The binder covers a surface of an IrrE N-terminal-like domain-containing protein from Eubacteriales that is built from two stretches of loop and the helices beside them. The loops offer exposed backbone and hydrophobic side chains, while the helices carry several charged groups.

The target sequence is: MNIPEIVRIGGVKYEVRYEEGLNNGTSLAYGHIDYDKTMIRLAPGLQSKQGECKTLLHEILHGVSKHFDLEIENDENTIDALARGLYMVIVDNPEMFGVVPQL

The binder is a nanobody, and it starts as: QVQLVESGGGLVQAGGSLRLSCTASGRITDLKAFAWFRQAPGKEREFLATVTWGNGKTYYMDSVKGRFTISRDKGKNTVYLQMDSLKPEDTAVYYCTALSEDYPYKNYWGQGTQVTVSS

Predicted structure:
């Protein structure tokens, strides 16, 4: 699983960038989504590739939750649990997620 | 669990120096990064600097770059903040924090140590 340069969420392109010293102003963070700048930031050099993928999925779920105005967007524990759960489903079922049929 | 204990705060004259320490204990094997934050009375918490635990790579906010140095000693499970050329506006409670793999969306925090810089 690779970290893309762009993720589309609800028709919005989010640029994916690494940022040194990533924080949310009040705590140190592995990832952050910026809705105003349409950017997802990841902390470099702290996690394995799998860890970065889980973090990216966590931020994507924030983006999805924001797009549909879901209350879980403000619930970090629920978002993280869903991100970790979906990551396992994706890696355990690659044929479901990895190949788009050509016509 | 992980516990973080800060020490080394105190009263110092403007232009002086202090060295803060943050010692980690408990299940420390999953810690990935440490950082220092500070909070002055009536202000929001402010990020200062971070160090990657594994390779010692550092990053500093512009407000403290060149005056503050973050470092770590893996043998002592300790992170330091060397603060030089201190100014009255550096007066705050200084907090050590850590990110772990086990708790990626909550930091571990120390209780803080007071730094007071008088003119």
């Amino acid at each position: 699983m690779n970290i893309p340069e762009i993720v589309r969420i609800g028709g919005v392109k989010y640029e994916v960038r690494y940022e040194e010293g990533l924080n949310n102003g009040t705590s140190l963070a592995y990832g952050h989504i910026d809705y105003d700048k349409t950017m997802i930031r990841l902390a470099p050099g702290l996690q394995s590739k799998q860890g970065e993928c889980k973090t990216l999925l966590h931020e994507i779920l924030h983006g999805v939750s924001k797009h549909f105005d879901l209350e879980i967007e403000n619930d970090e524990n629920t978002i993280d649990a869903l991100a970790r759960g979906l990551y396992m489903v994706i890696v355990d079922n690659p044929e479901m997620f990895g190949v788009v049929p050509q016509l | 669990q992980v516990q973080l204990v800060e020490s080394g705060g105190g009263l110092v004259q403007a232009g002086g120096s202090l060295r803060l320490s943050c010692t980690a204990s408990g299940r420390i094997t999953d810690l990935k990064a440490f950082a220092w934050f500070r909070q002055a009375p009536g202000k929001e918490r402010e990020f200062l600097a971070t160090v990657t635990w594994g390779n010692g790579k550092t990053y500093y906010m512009d407000s403290v770059k060149g005056r503050f140095t973050i470092s770590r000693d893996k043998g002592k499970n300790t992170v330091y903040l060397q603060m030089d050329s201190l100014k009255p506006e550096d007066t705050a409670v200084y907090y050590c924090t850590a990110l772990s793999e086990d708790y990626p969306y909550k930091n571990y925090w120390g209780q803080g140590t007071q730094v007071t810089v008088s003119s």

Both chains are numbered sequentially, without antibody numbering. All structures and binding outcomes here are computed predictions; none comes from an experiment. Each step makes one or more swaps in the running best, initially the starting nanobody, and is compared with it.

The first step combines L99V and Y105D in CDR3. Leu99 rests on the target's Leu28, Ala29 and Tyr30, and Tyr105 on its His58 and Asp80. Predicted affinity decreases sharply, and no reliable complex emerges. Valine may fill the hydrophobic patch less well, or aspartate may be repelled by the target's Asp80.

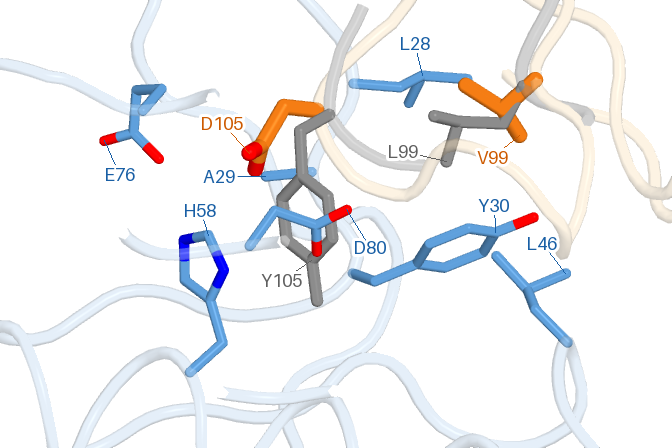
Close-up of L99V and Y105D near target Leu28, Tyr30, His58 and Asp80, with old side chains gray, new ones orange and target residues blue. In every panel, a dashed line is a polar contact in that particular model; the text counts only contacts that most of the models share.

Next come K57R and Y59F in CDR2, with Y105A. Lys57 forms a salt bridge with target Glu20, Tyr59 lies against target Glu20 and Gly21, and Tyr105 against the helices. The trio is predicted to improve binding and becomes the running best. Arg57 keeps the bridge and adds a hydrogen bond to the target's Pro44 backbone, Phe59 packs as before, and Ala105 touches target Tyr30. The binder's Tyr103 now reaches target Arg84, so removing a bulky ring may let CDR3 settle differently, although no swap can be credited alone.

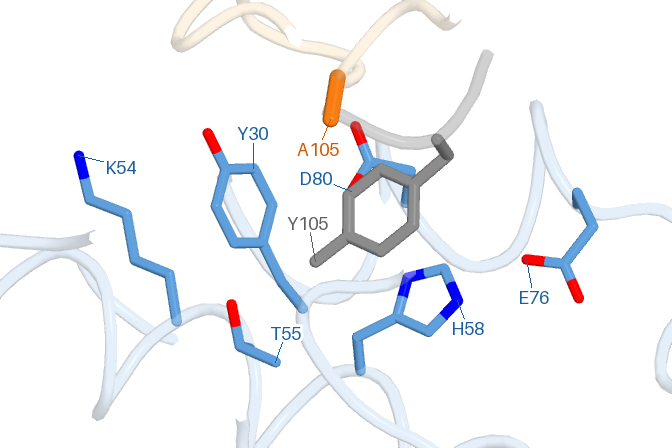
Close-up of Y105A with target Tyr30, His58 and Asp80.

E101D shortens a CDR3 side chain that only grazes target Tyr30. Computed binding is essentially unchanged, and the swap is not kept. Aspartate has the same charge and the same marginal contact, so length seems to matter little here.

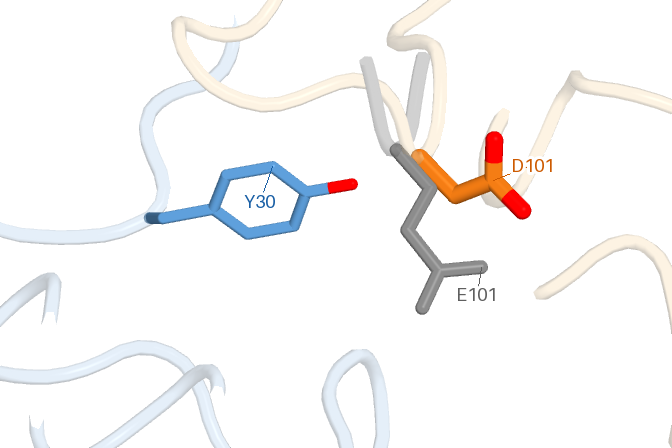
Close-up of E101D with target Tyr30.

R57K reverts the arginine that engages the target's Glu20 and Pro44 backbone. It is predicted to be harmless but no help, so arginine stays. Lysine keeps only the salt bridge, which suggests that the extra hydrogen bond adds little and that the earlier gain owes more to Y59F or Y105A.

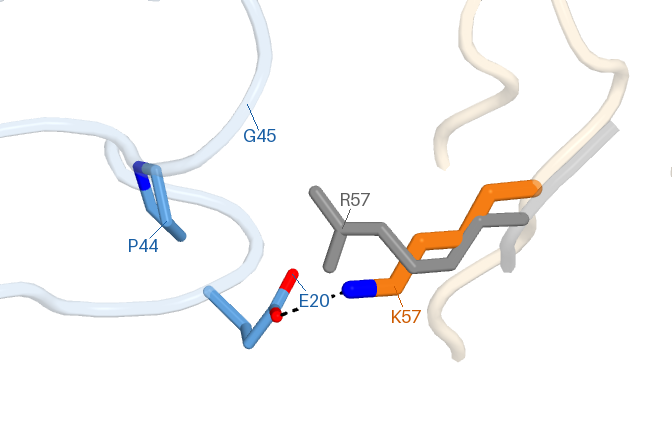
Close-up of R57K with target Glu20 and Pro44.

The same R57K is then paired with Y103I, replacing the CDR3 ring that leans on target Arg84. Predicted affinity holds level, and neither swap is retained. Lys57 still pairs with target Glu20, and Ile103 still meets Arg84, so an aliphatic group can apparently stand in for tyrosine.

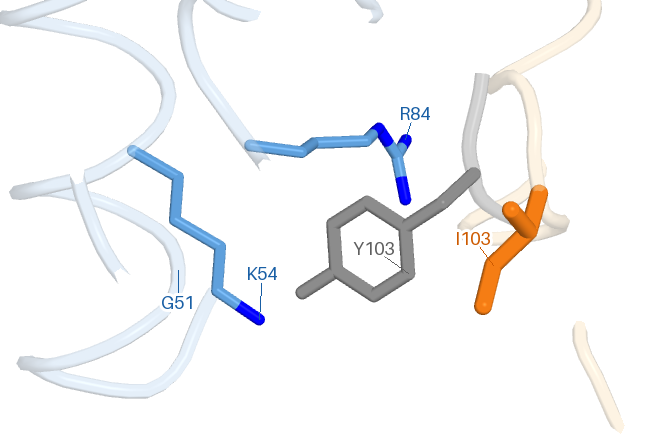
Close-up of Y103I with target Lys54 and Arg84.

The following step makes T52M, L99V and P104H. On the target, Thr52 of CDR2 touches Leu46, Leu99 touches Leu28 and Tyr30, and Pro104 touches Asp80. This design is predicted to bind far more weakly. Met52 adds target Gly45 and His104 hydrogen-bonds to Asp80, but Val99 trades Tyr30 for Leu46, and the binder's Ala33 and Phe37 lose contacts. The new interactions may come at the price of a poorer overall fit.

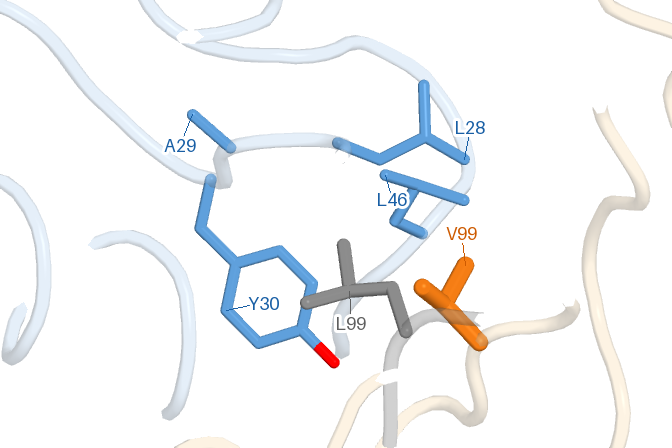
Close-up of L99V with target Leu28, Tyr30 and Leu46.

F59M, S100G and Y103D alter the ring on target Glu20 and Gly21, a serine whose backbone bonds to target Tyr30, and the ring on target Arg84. Computed binding goes down steeply. Met59 hardly reaches its partners, while Gly100 keeps the backbone bond but may loosen the loop. Asp103 forms a salt bridge with Arg84 yet lies close to the target's Asp80, whose like charge could cancel the benefit.

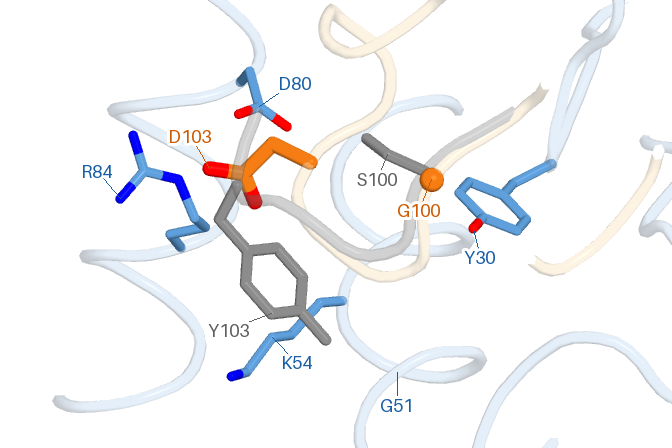
Close-up of Y103D and S100G with target Tyr30, Asp80 and Arg84.

A105W puts a large ring in place of the alanine beside target Tyr30. The swap is predicted to impair binding. Trp105 packs against the target's His58, Glu76, Asn77 and Asp80, and hydrogen-bonds to the last. However, the binder's Tyr103 leaves target Arg84, and framework Phe37 loses target Asn23 and Gly25. Bulk here seems to gain local contact by displacing other parts of the interface.

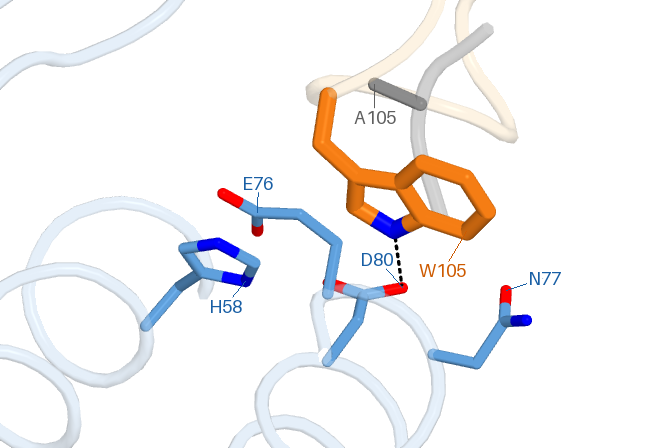
Close-up of A105W with target His58, Glu76, Asn77 and Asp80, the old binder laid onto the new pose.

In CDR1, K32Y replaces a lysine that just brushes the target's Tyr30 and Leu46. Predicted affinity decreases greatly, leaving no trustworthy pose. Such faint contacts do not explain the loss, though a rigid ring may not fit where a flexible, charged chain does.

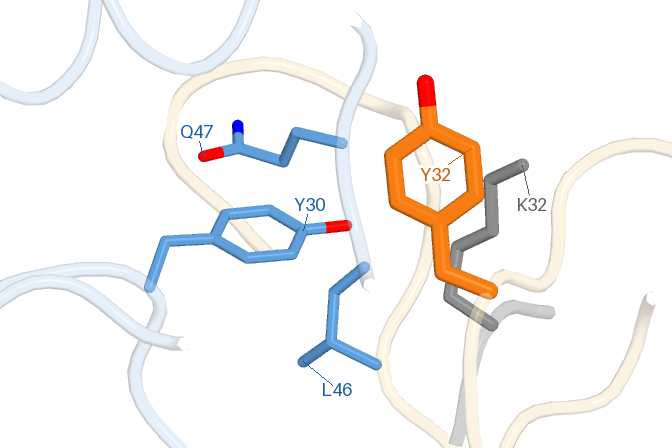
Close-up of K32Y with target Tyr30, Leu46 and Gln47.

K32R changes the same lysine, accompanied by R57K opposite target Glu20. Computed binding stays about where it was, and so does the running best. Arg32 hydrogen-bonds to the target's Leu46 backbone, and Lys57 preserves the salt bridge. Either long, basic side chain appears to serve at both positions.

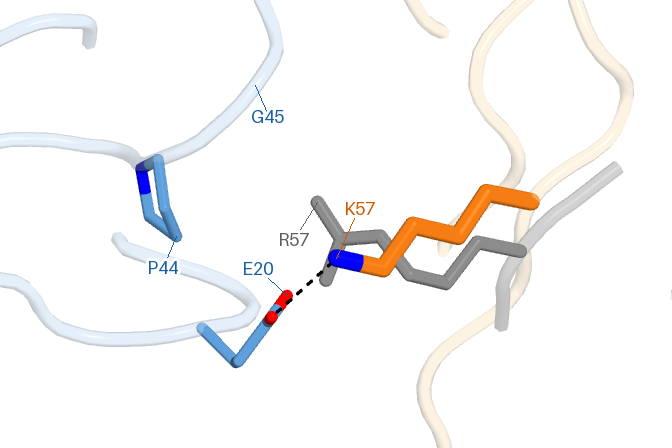
Close-up of R57K with target Glu20 and Pro44.

L99I and Y103F reshape the leucine on target Leu28 and Tyr30 and take the hydroxyl off the ring on target Arg84. Together they are predicted to be helpful, and both are carried forward. Ile99 adds target Ala29 and Phe103 adds target Lys54, although the binder's Asn107 loses a hydrogen bond to the Leu28 backbone. Closer nonpolar packing is a plausible cause, since lysine and arginine offer hydrocarbon stems to a ring.

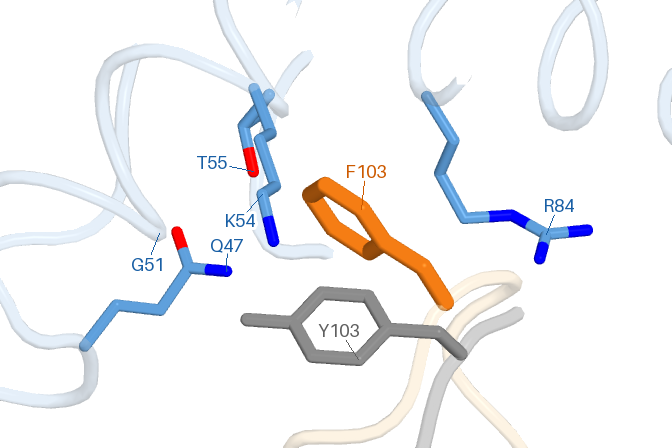
Close-up of Y103F with target Lys54, Thr55 and Arg84.

I99R and A105S then bring polar groups to the isoleucine on target Leu28, Ala29 and Tyr30 and the alanine on Tyr30. The pair is predicted to impair binding severely, and no dependable complex forms. Burying arginine's charge on a hydrophobic patch is the likelier problem, but serine is not tested separately.

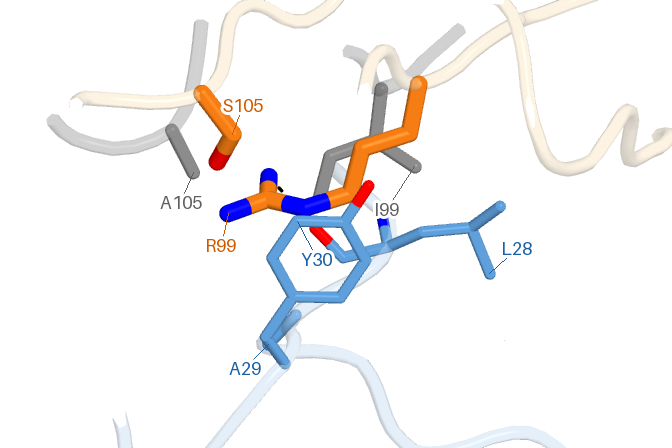
Close-up of I99R and A105S with target Leu28, Ala29 and Tyr30.

A35S adds a hydroxyl to a CDR1 residue lying against target Leu28. Predicted affinity increases, making this the running best. Ser35 retains that contact, and the gains appear elsewhere: the binder's Asp102 now packs against target Gln47 and forms hydrogen bonds with Gln47 and the Ser48 backbone. The effect seems indirect, perhaps a small shift in how CDR3 sits.

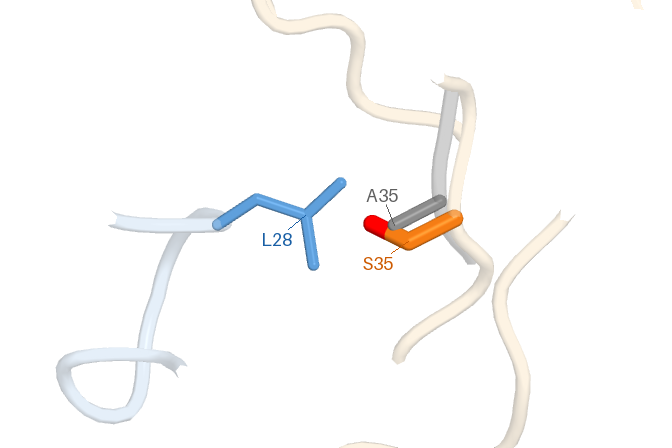
Close-up of A35S with target Leu28.

K32S, F34I and S100I arrive together. Lys32 now rests on target Leu46, Phe34 skims target Leu28, and Ser100 bonds through its backbone to target Tyr30. Computed binding goes down a long way. Ser32 hydrogen-bonds to Tyr30 and the Leu46 backbone, and Ile100 keeps its backbone bond, but Ile34 makes no lasting contact and the binder's Asp102 loses its bond to target Gln47. Phe34 probably supports the nanobody's core, so replacing it could disturb the loops.

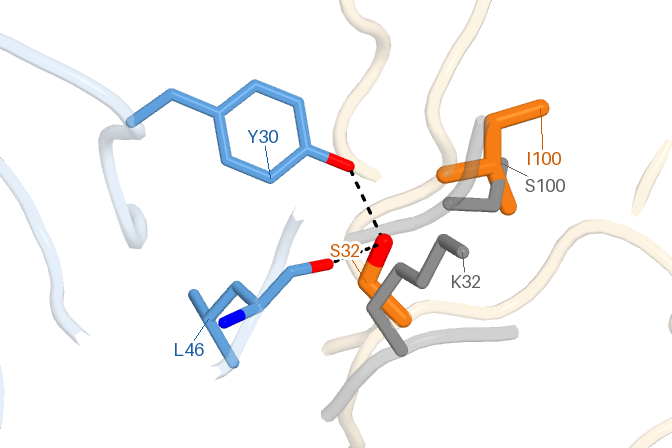
Close-up of K32S and S100I with target Tyr30 and Leu46.

I99F enlarges the side chain on the target's Leu28, Ala29 and Tyr30. The nanobody is predicted to bind much more weakly and cannot be placed with confidence. Since this swap comes alone, it suggests that hydrophobicity is not enough and the space is too tight for a ring.

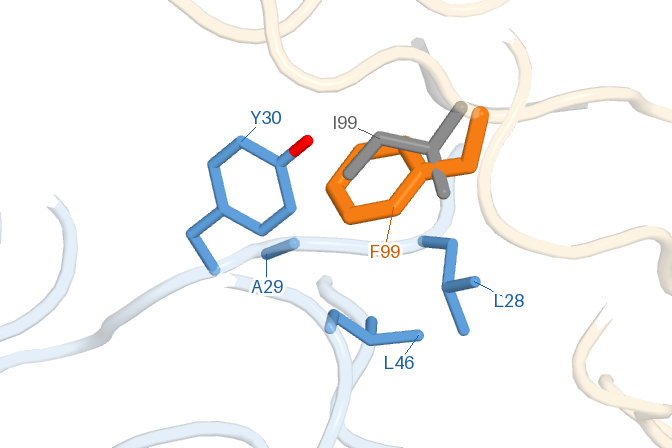
Close-up of I99F with target Leu28, Ala29 and Tyr30.

F59Y restores a hydroxyl beside target Glu20 and Gly21, while F103D replaces a ring that by now spans the target's Lys54, Thr55, His58, Asp80, Ala83 and Arg84. Predicted affinity decreases drastically, with no reliable pose. Tyr59 was compatible with the starting complex, so suspicion falls on aspartate, which gives up broad packing and could again face Asp80.

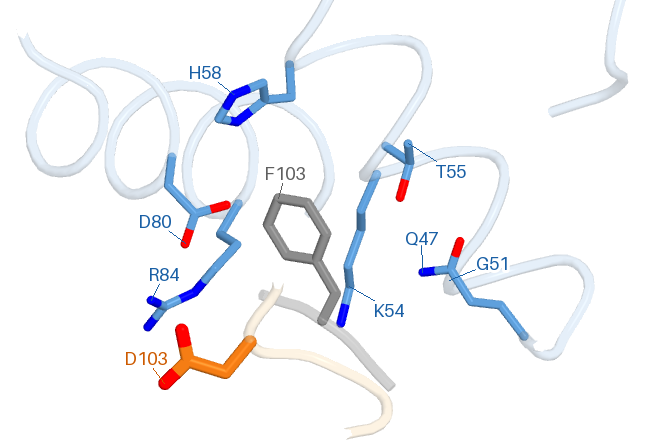
Close-up of F103D with target Lys54, His58, Asp80 and Arg84.

S100G, E101R and F103L change neighbors whose backbones bond to target Tyr30, along with the ring on the helices. The combination is predicted to be very harmful. Gly100 keeps its bond, Arg101 scarcely meets Tyr30, and Leu103 reaches only target Lys54 and Arg84. The binder's Asp102 also lets go of target Gln47 and the Ser48 backbone, suggesting that this stretch of CDR3 works as a unit.

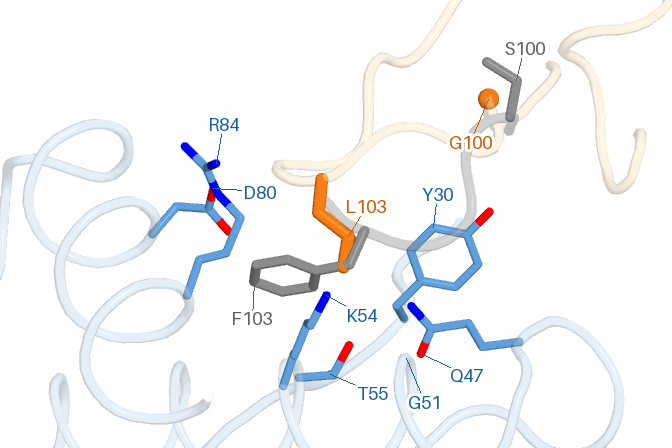
Close-up of F103L and S100G with target Tyr30, Lys54 and Arg84.

K32W, S35A and F59Y replace the residues on target Leu46, on Leu28, and on Glu20 and Gly21, respectively. Computed binding goes down heavily, and no convincing complex results. Ala35 and Tyr59 both occur in earlier docked designs, so tryptophan is the leading suspect, echoing K32Y.

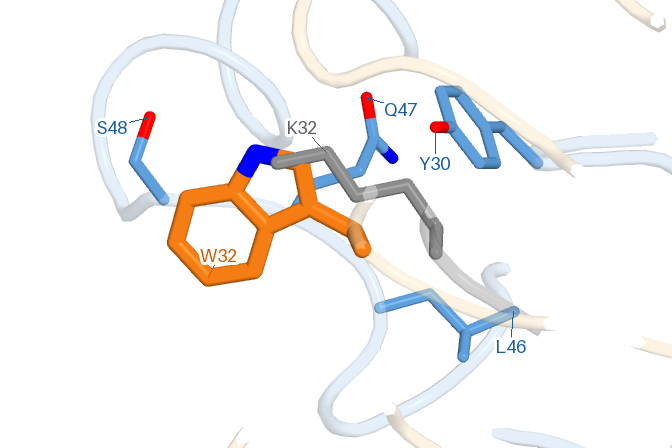
Close-up of K32W with target Tyr30, Leu46 and Gln47.

The best design overall carries A35S, K57R, Y59F, L99I, Y103F and Y105A. It is predicted to bind far more tightly than the starting nanobody, with a confidently modelled interface.

Its sequence is: QVQLVESGGGLVQAGGSLRLSCTASGRITDLKAFSWFRQAPGKEREFLATVTWGNGRTFYMDSVKGRFTISRDKGKNTVYLQMDSLKPEDTAVYYCTAISEDFPAKNYWGQGTQVTVSS

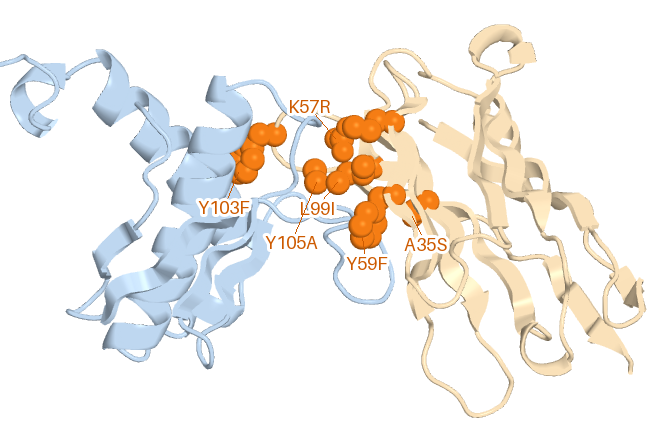
The whole final complex, with the target pale blue, the binder pale orange and side chains that differ from the start as orange spheres.

The predictions favor a binder that grips the target's loops and helices together. Against target Leu28, Ala29 and Tyr30, they favor isoleucine or leucine at binder position 99, with a small serine at 35. On the helices they favor phenylalanine at 103, followed by Pro104 and a small residue at 105. Near target Glu20, either basic residue at 57 supplies the salt bridge, beside a ring at 59, and lysine or arginine at 32 suits the region around target Leu46. Binder residues 100 to 102 provide hydrogen bonds to the target's Tyr30, Gln47 and Ser48, while framework Phe37, Phe47 and Trp109 cover its loop from Gly21 to Ser27.

Aromatic side chains at 32 and 99 and bulk at 105 are disfavored. So, on the weaker evidence of combined swaps, are valine or arginine at 99, glycine at 100 and acids near target Asp80. Added contacts at one position are no guarantee of higher predicted affinity when the rest of the interface has to give way.